# A nanobody and its variants against an S4 domain protein

We begin with a nanobody that was modelled resting against its target, an RNA-binding S4 domain-containing protein, mainly through its CDR2 and CDR3 loops.

The target: MTSFKINSEYIELIKLLKACGVAENGGHAQAMVDAGDIRVNGEIEKRKRAKLKPGDKVETPQGSITIE

The starting nanobody: QVQLQESGGGLVQAGGSLRLSCTTSGFTSSIKAISWFRQAPGEEREFVGAINWKGEYSTYADSVKGRFTISRDNAKNTFYLQMNSLKTEDTAVYYCAAAKNNGLMRTGPRNYDYWGQGTQVTVSS

The predicted pose of the binder on its target:
Amino acid sequence: MTSFKINSEYIELIKLLKACGVAENGGHAQAMVDAGDIRVNGEIEKRKRAKLKPGDKVETPQGSITIE
Amino acid sequence: QVQLQESGGGLVQAGGSLRLSCTTSGFTSSIKAISWFRQAPGEEREFVGAINWKGEYSTYADSVKGRFTISRDNAKNTFYLQMNSLKTEDTAVYYCAAAKNNGLMRTGPRNYDYWGQGTQVTVSS
Repeated sequence: MTSFKINSEYIELIKLLKACGVAENGGHAQAMVDAGDIRVNGEIEKRKRAKLKPGDKVETPQGSITIE
Repeated sequence: QVQLQESGGGLVQAGGSLRLSCTTSGFTSSIKAISWFRQAPGEEREFVGAINWKGEYSTYADSVKGRFTISRDNAKNTFYLQMNSLKTEDTAVYYCAAAKNNGLMRTGPRNYDYWGQGTQVTVSS
């Protein structure tokens, strides 16, 4: 599990996936979201622009991320 | 074409603090991430944390979370590792590394293209 610290109020899900390197580009990130590969706080997240805030937990095929 | 130079290592008592610097020079326009690694005797290099070039996002290994912070000083082309609440198990040679194409969860040393020479940090009890 990896802590991902942000300096803003939120980060959009697509941007998080790219910044982490889980997705190689925006298209890859969107495909992962559309396929149901991403969970936020235990629930499948289908919205690519979901706003993730400190305290949110994101599960990806490559590992879990905690937003801080 | 990119050069990294660590400084600030030394001897510090457990519970103390130390700040390491990584000065970047050369052709840095291609750099996407800066990370810190450490290596204790007989161990492999261990990921400590990383920050994207712009300083917007950072990641940390669980062993240092809450104690270490990575930051950037754009004016001096310098990245810092602020180490607080140091423990004897933090004793290691610390390296900064730079990557041209890297996401912040890619923590293996082979994901980094450029390396500094390392600076020794020794934490005494």

Residues are numbered sequentially along each chain, not by an antibody scheme. CDR2 lay along a target strand, where the binder's Ser58 paired backbones with the target's Lys5. Beside it, Tyr57 covered a hydrophobic patch formed by the target's Phe4, Ile6, Ile11 and Ala19. In CDR3, Leu104, Met105 and Arg106 hydrogen-bonded to the target's backbone from Ala19 to Gly21, at the end of a helix.

Every structure and every effect on binding that follows came from a prediction model, and none was measured. Each trial was built on, and compared with, the best design so far, which we will call the template.

## 1. Glycine 55 to tyrosine

The first mutation was glycine 55 to tyrosine, in CDR2, and predicted affinity worsened. Glycine had only grazed the target's Asn7, and the variant could not be placed reliably. Perhaps this part of the loop needed glycine's flexibility or had no room for a ring.

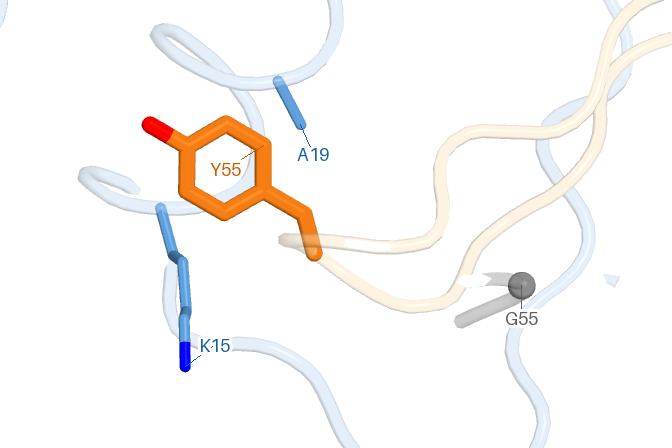
Glycine 55 to tyrosine, laid onto the earlier pose, with the old side chain gray, the new one orange and the target's Lys15 and Ala19 blue. Throughout, dashed lines are the polar contacts of just the one model drawn; some don't hold up in repeat predictions, and the text doesn't count them.

## 2. Tyrosine 57 to aspartate

With tyrosine 57 changed to aspartate, the modelled grip was looser than before. No dependable pose emerged, but consider what was removed: a broad CDR2 ring lying over the target's Phe4, Ile6, Ile11 and Ala19. A short, charged side chain was probably a poor cover for that greasy surface.

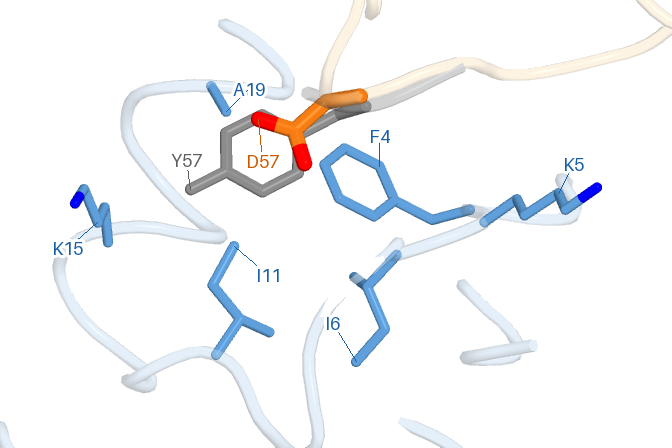
Tyrosine 57 to aspartate, laid onto the earlier pose, with the target's Phe4, Ile6, Ile11 and Ala19.

## 3. Asparagine 102 to glutamate

Given asparagine 102 to glutamate, in CDR3, the variant was expected to surpass the template, and it took over that role. Asparagine had no lasting partner, whereas the longer glutamate reached the target's Ala19. CDR2 also adjusted: its Glu56 paired backbones with the target's Asn7, and its Tyr57 hydrogen-bonded to the target's Lys15. These gains apparently outweighed the losses, which included the backbone bond from the binder's Leu104 to the target's Cys20.

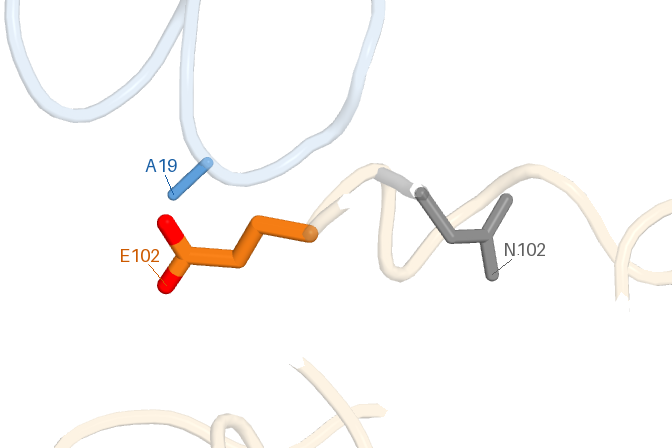
Asparagine 102 to glutamate beside the target's Ala19, with the old binder laid onto the new pose.

## 4. Tyrosine 57 to valine, arginine 106 to glutamine

Together, tyrosine 57 to valine and arginine 106 to glutamine were predicted to leave the nanobody far less able to bind. The tyrosine had spanned the hydrophobic patch, and the arginine had bonded to the backbone of the target's Gly21. Shorter replacements may have lacked the reach, but the pose was uncertain and neither mutation was tested alone.

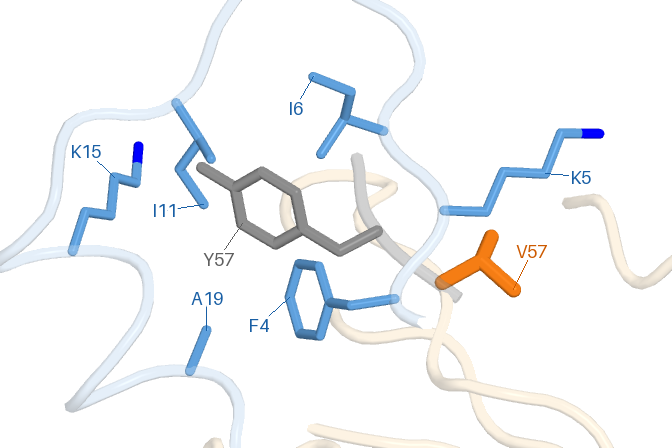
Tyrosine 57 to valine, laid onto the earlier pose, with the target's Phe4, Ile6, Ile11, Lys15 and Ala19.

## 5. Leucine 104 to phenylalanine

Next came the binder carrying leucine 104 to phenylalanine, which underperformed the template in computed binding. This CDR3 leucine had leaned on the target's Phe4 while its backbone bonded to Ala19. The variant had no trustworthy pose, so we can only suspect that a rigid ring fitted the space poorly.

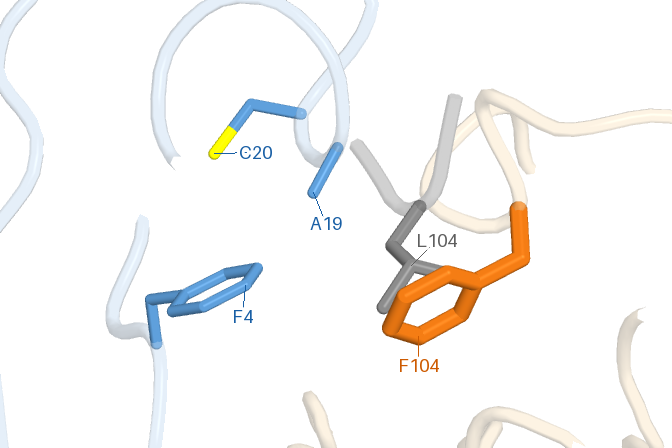
Leucine 104 to phenylalanine, with the target's Phe4, Ala19 and Cys20.

## 6. Leucine 104 to isoleucine

The mutation here was leucine 104 to isoleucine. Predicted affinity improved greatly, and this became the template. Isoleucine kept the same target partners, Phe4 and Ala19, so its own contacts did not explain the gain. Elsewhere, the binder's Thr59 gained a bond to the target's Ser3 backbone and its Met105 reached the target's Phe4, although its Tyr57 let go of the target's Ile11 and Lys15. Isoleucine branches right next to the backbone and favors extended conformations, which may have steadied CDR3.

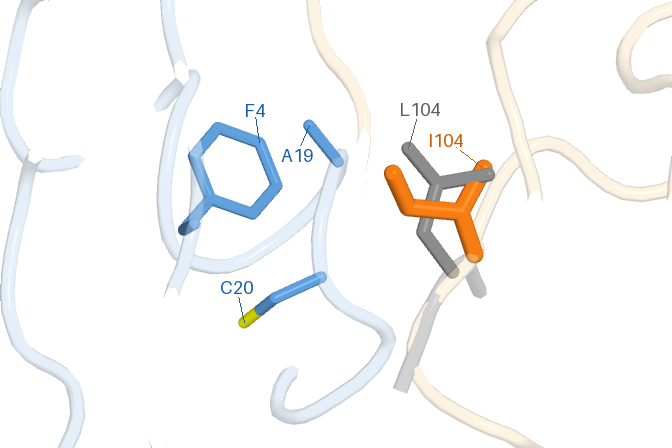
Leucine 104 to isoleucine, with the target's Phe4, Ala19 and Cys20.

## 7. Glutamate 56 to serine, methionine 105 to phenylalanine

With glutamate 56 to serine and methionine 105 to phenylalanine, the predicted grip was much looser. In CDR2, serine kept the backbone bond to the target's Asn7 but gave up a salt bridge to its Lys15. In CDR3, phenylalanine traded the target's Met1 for Ser3, and the neighboring Arg106 came away from the target's Gly21. Either mutation could have been responsible.

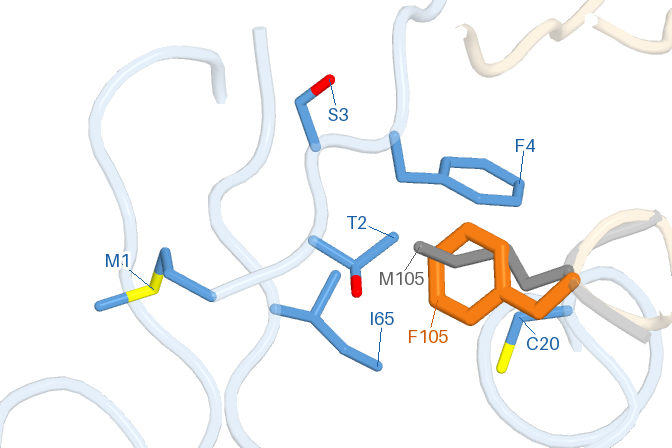
Methionine 105 to phenylalanine, with the target's Met1, Thr2, Ser3, Phe4, Cys20 and Ile65.

## 8. Threonine 107 to leucine

Given threonine 107 to leucine, the variant was expected to fall short of the template. This CDR3 threonine had rested against the target's Met1. Leucine found no stable partner, and the binder's Met105 lost touch with that same methionine. A greasier side chain, in other words, did not bring more packing.

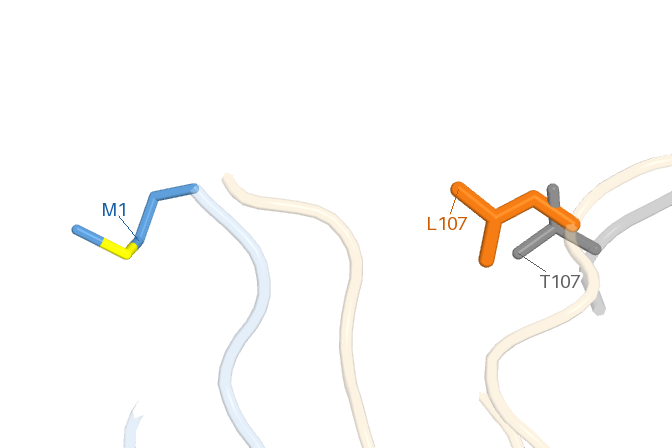
Threonine 107 to leucine, with the target's Met1.

## 9. Serine 58 to glutamine, glycine 103 to proline

Serine 58 to glutamine with glycine 103 to proline was computed to leave the nanobody much less able to bind. Glutamine kept its CDR2 backbone pairing and added a hydrogen bond to the target's Asn7. Proline pressed on the target's Gly21, where glycine had only skimmed the helix end, and CDR3 lost contacts, including the backbone bond from Met105 to the target's Cys20. That suggested a distorted loop, though this pair could not isolate the cause.

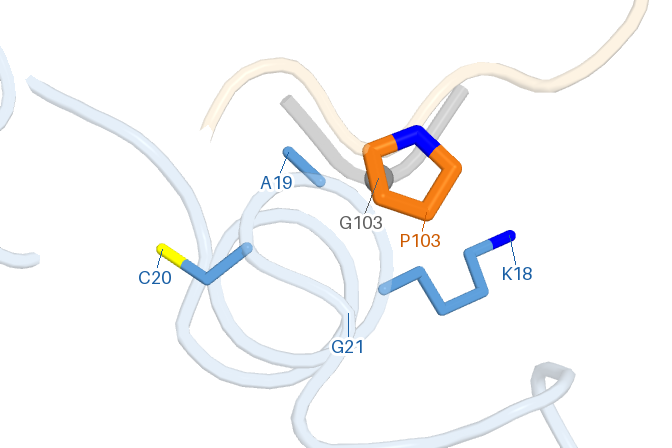
Glycine 103 to proline, with the target's Lys18, Ala19, Cys20 and Gly21.

## 10. Glycine 103 to valine

The binder carrying glycine 103 to valine underperformed the template by a wide margin in predicted binding. Like proline, valine pressed on the target's Gly21. The binder's Glu102 left the target's Ala19, and its Met105 lost both the target's Met1 and the backbone bond to Cys20. A side chain here seemed to keep the loop from seating.

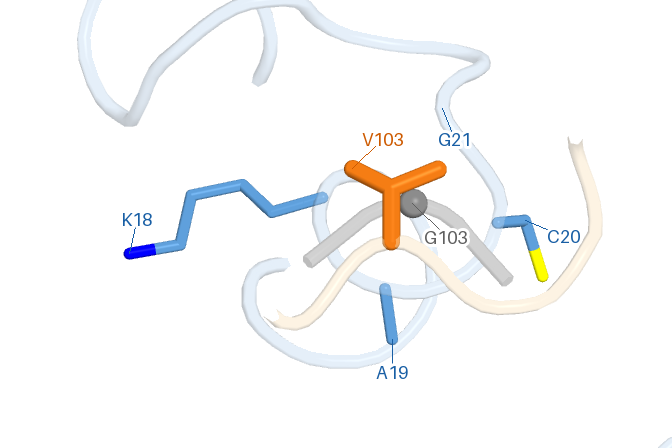
Glycine 103 to valine, with the target's Lys18, Ala19, Cys20 and Gly21.

## 11. Asparagine 101 to arginine, glutamate 102 to arginine

This trial combined asparagine 101 to arginine with glutamate 102 to arginine. Predicted affinity improved, and both CDR3 mutations entered the template. Position 101, previously without a steady partner, formed a salt bridge with the target's Glu24. Position 102 stayed against the target's Lys18 but no longer against Ala19, and now put like charges close together. The salt bridge may have outweighed that repulsion, but the mutations were not tested separately.

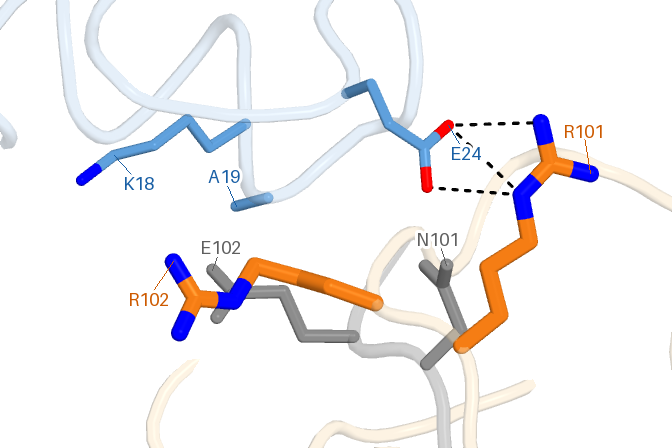
Asparagine 101 to arginine and glutamate 102 to arginine, with the target's Lys18, Ala19 and Glu24.

## 12. Methionine 105 to serine

With methionine 105 changed to serine, the computed grip was far looser than before. Methionine had stretched among the target's Met1, Thr2, Phe4, Cys20 and Ile65. Serine held only Cys20, backbone bond included. Because that bond survived, the loss probably reflected the missing hydrophobic side chain.

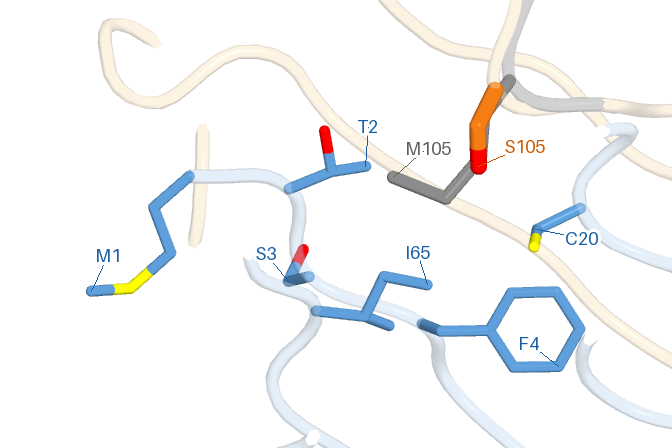
Methionine 105 to serine, with the target's Met1, Thr2, Phe4, Cys20 and Ile65.

## 13. Isoleucine 104 to leucine

Given isoleucine 104 to leucine, a return to the starting residue, the variant was expected to fall far short of the template. Leucine still met the target's Phe4 and even added a backbone bond to Cys20. However, the binder's Thr59 and framework Asp62 lost their hold on the start of the target chain. As in trial 6, the position of a single branch appeared to influence how the whole nanobody sat.

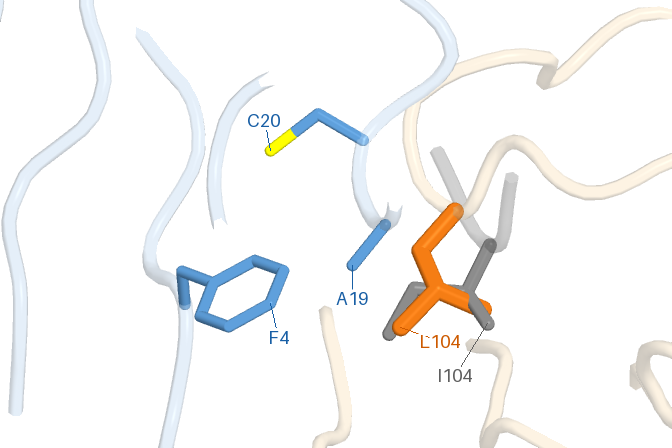
Isoleucine 104 to leucine, with the target's Phe4, Ala19 and Cys20.

## 14. Glycine 103 to alanine

Glycine 103 to alanine was predicted to leave the nanobody far less able to bind. Alanine brushed the helix end as lightly as glycine had, yet the backbone bond from the binder's Met105 to the target's Cys20 disappeared, just as with proline and valine. Since even a methyl group was costly, the loop may have needed a backbone shape that only glycine readily adopts.

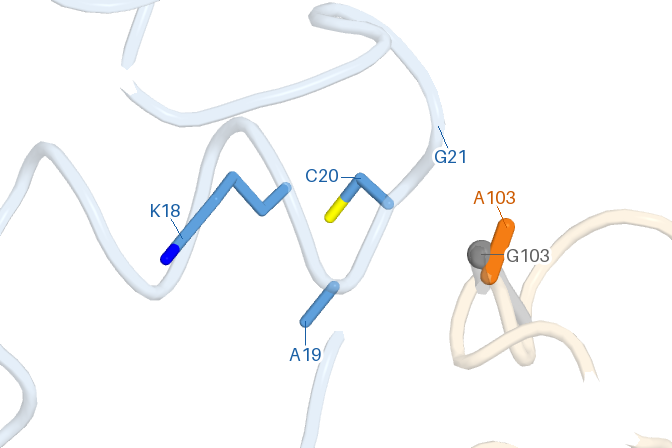
Glycine 103 to alanine, with the target's Lys18, Ala19, Cys20 and Gly21.

## 15. Arginine 101 to histidine, arginine 106 to threonine

Then came the binder carrying arginine 101 to histidine and arginine 106 to threonine, which greatly underperformed the template in modelled binding. These CDR3 arginines had reached the target's Glu24 and Gly21, respectively. Shorter, largely uncharged replacements plausibly lost those links, although the variant's placement was too uncertain to tell.

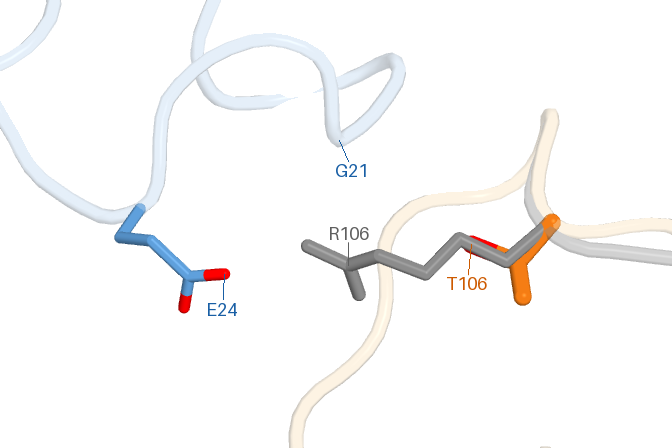
Arginine 106 to threonine, with the target's Gly21 and Glu24.

## 16. Tyrosine 57 to phenylalanine, methionine 105 to tyrosine

Here the mutations were tyrosine 57 to phenylalanine and methionine 105 to tyrosine. Predicted affinity worsened sharply. Both original residues had touched the target's Phe4, one from CDR2 and one from CDR3. Without a reliable pose, we could not distinguish the loss of a hydroxyl at 57 from the arrival of a bulky, more polar ring at 105.

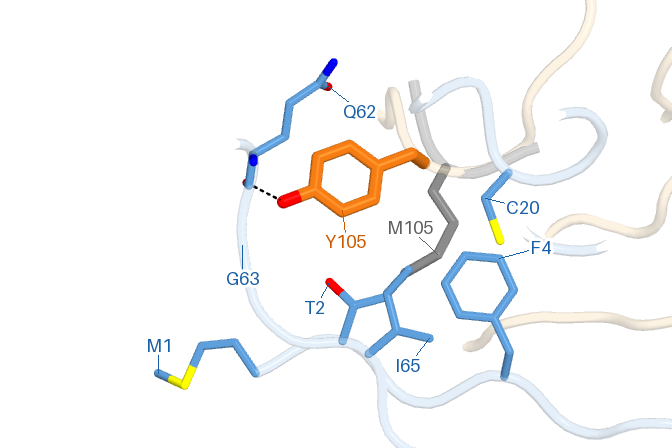
Methionine 105 to tyrosine, with the target's Met1, Thr2, Phe4, Cys20 and Ile65.

## 17. Serine 58 to tryptophan, methionine 105 to phenylalanine

With serine 58 to tryptophan and methionine 105 to phenylalanine, the predicted grip was about as tight as before, and the template stayed. Tryptophan preserved the backbone pairing and spread along the target's Lys5, Ile6 and Asn7. As in trial 7, phenylalanine exchanged the target's Met1 for Ser3, and the binder's Arg106 lost its bond to the target's Gly21. A gain in CDR2 may have offset a loss in CDR3.

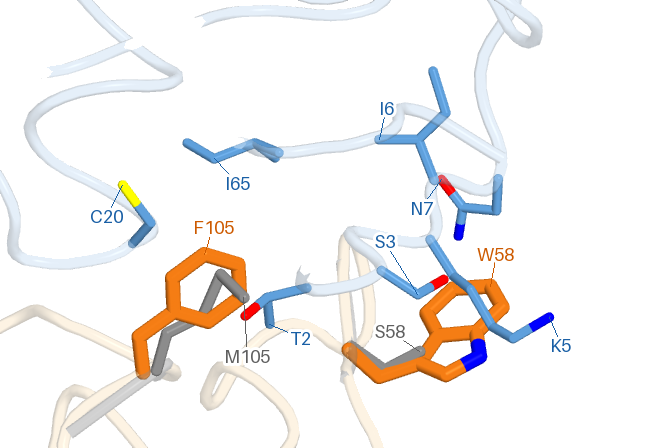
Serine 58 to tryptophan and methionine 105 to phenylalanine, with the target's Ser3, Lys5, Ile6, Asn7, Cys20 and Ile65.

## 18. Isoleucine 104 to asparagine

Given isoleucine 104 to asparagine, the variant was expected to bind far more weakly than the template. Like leucine, asparagine touched the target's Phe4 and added a backbone bond to Cys20, while the binder's Thr59 and Asp62 released the target's Met1. It lacked both isoleucine's early branch and its hydrophobicity, and either could have mattered.

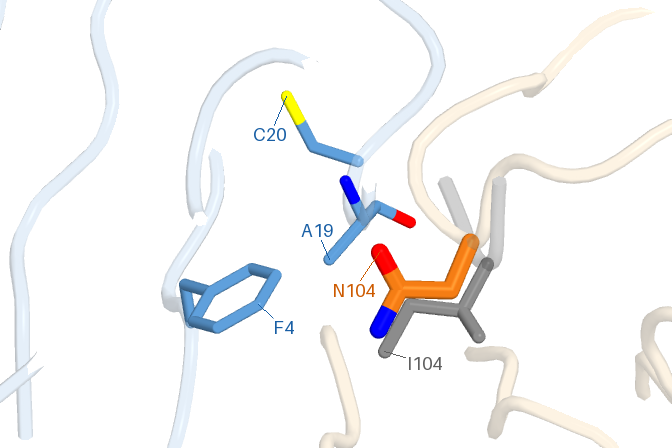
Isoleucine 104 to asparagine, with the target's Phe4, Ala19 and Cys20.

## 19. Tyrosine 57 to isoleucine, arginine 106 to threonine

Tyrosine 57 to isoleucine with arginine 106 to threonine was computed to leave the nanobody much less able to bind. The ring had covered the target's Phe4 and Ala19, and the arginine had bonded to its Gly21. No convincing pose emerged. As in trial 4, lost reach at either position was a possible explanation.

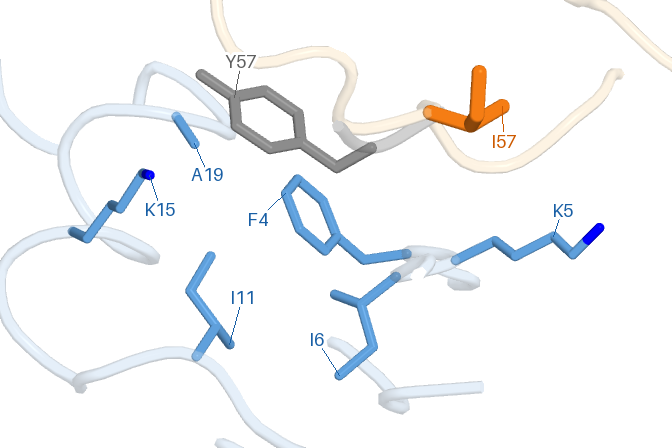
Tyrosine 57 to isoleucine, laid onto the earlier pose, with the target's Phe4, Ile6, Ile11 and Ala19.

## The best design and what this target wanted

The highest-ranked variant was that of trial 11, predicted to bind far better than the start. It carried asparagine 101 to arginine, asparagine 102 to arginine and leucine 104 to isoleucine.

Its sequence: QVQLQESGGGLVQAGGSLRLSCTTSGFTSSIKAISWFRQAPGEEREFVGAINWKGEYSTYADSVKGRFTISRDNAKNTFYLQMNSLKTEDTAVYYCAAAKRRGIMRTGPRNYDYWGQGTQVTVSS

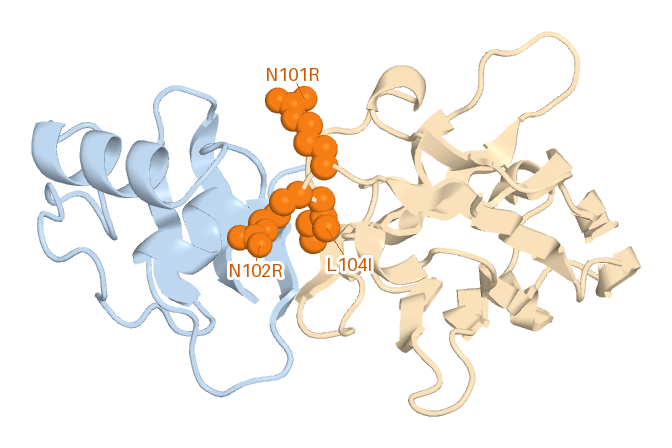
The final complex, with the target pale blue, the binder pale orange and the side chains that differ from the start as orange spheres.

So what should we take away? The predictions favored a binder that paired backbones with the target's first strand and its helix end, while surrounding the target's Phe4 with hydrophobic side chains. On the binder, that meant tyrosine at 57, beta-branched isoleucine at 104 and a long, flexible methionine at 105. Phenylalanine at 105 broke even only alongside tryptophan at 58.

Around that core, the favored design had salt bridges from its Glu56, Lys65 and Arg101 to the target's Lys15, Glu68 and Glu24, respectively, and its Arg106 reached the target's backbone at Gly21. None of those binder positions was mutated alone, so their individual worth remained uncertain.

The predictions argued against replacing the binder's Gly103, and against a bulky ring at 55, aspartate at 57, a small polar residue at 105 or leucine at 107. Above all, they favored residues that appeared to keep both loops seated together, and an extra contact did not by itself make a better design.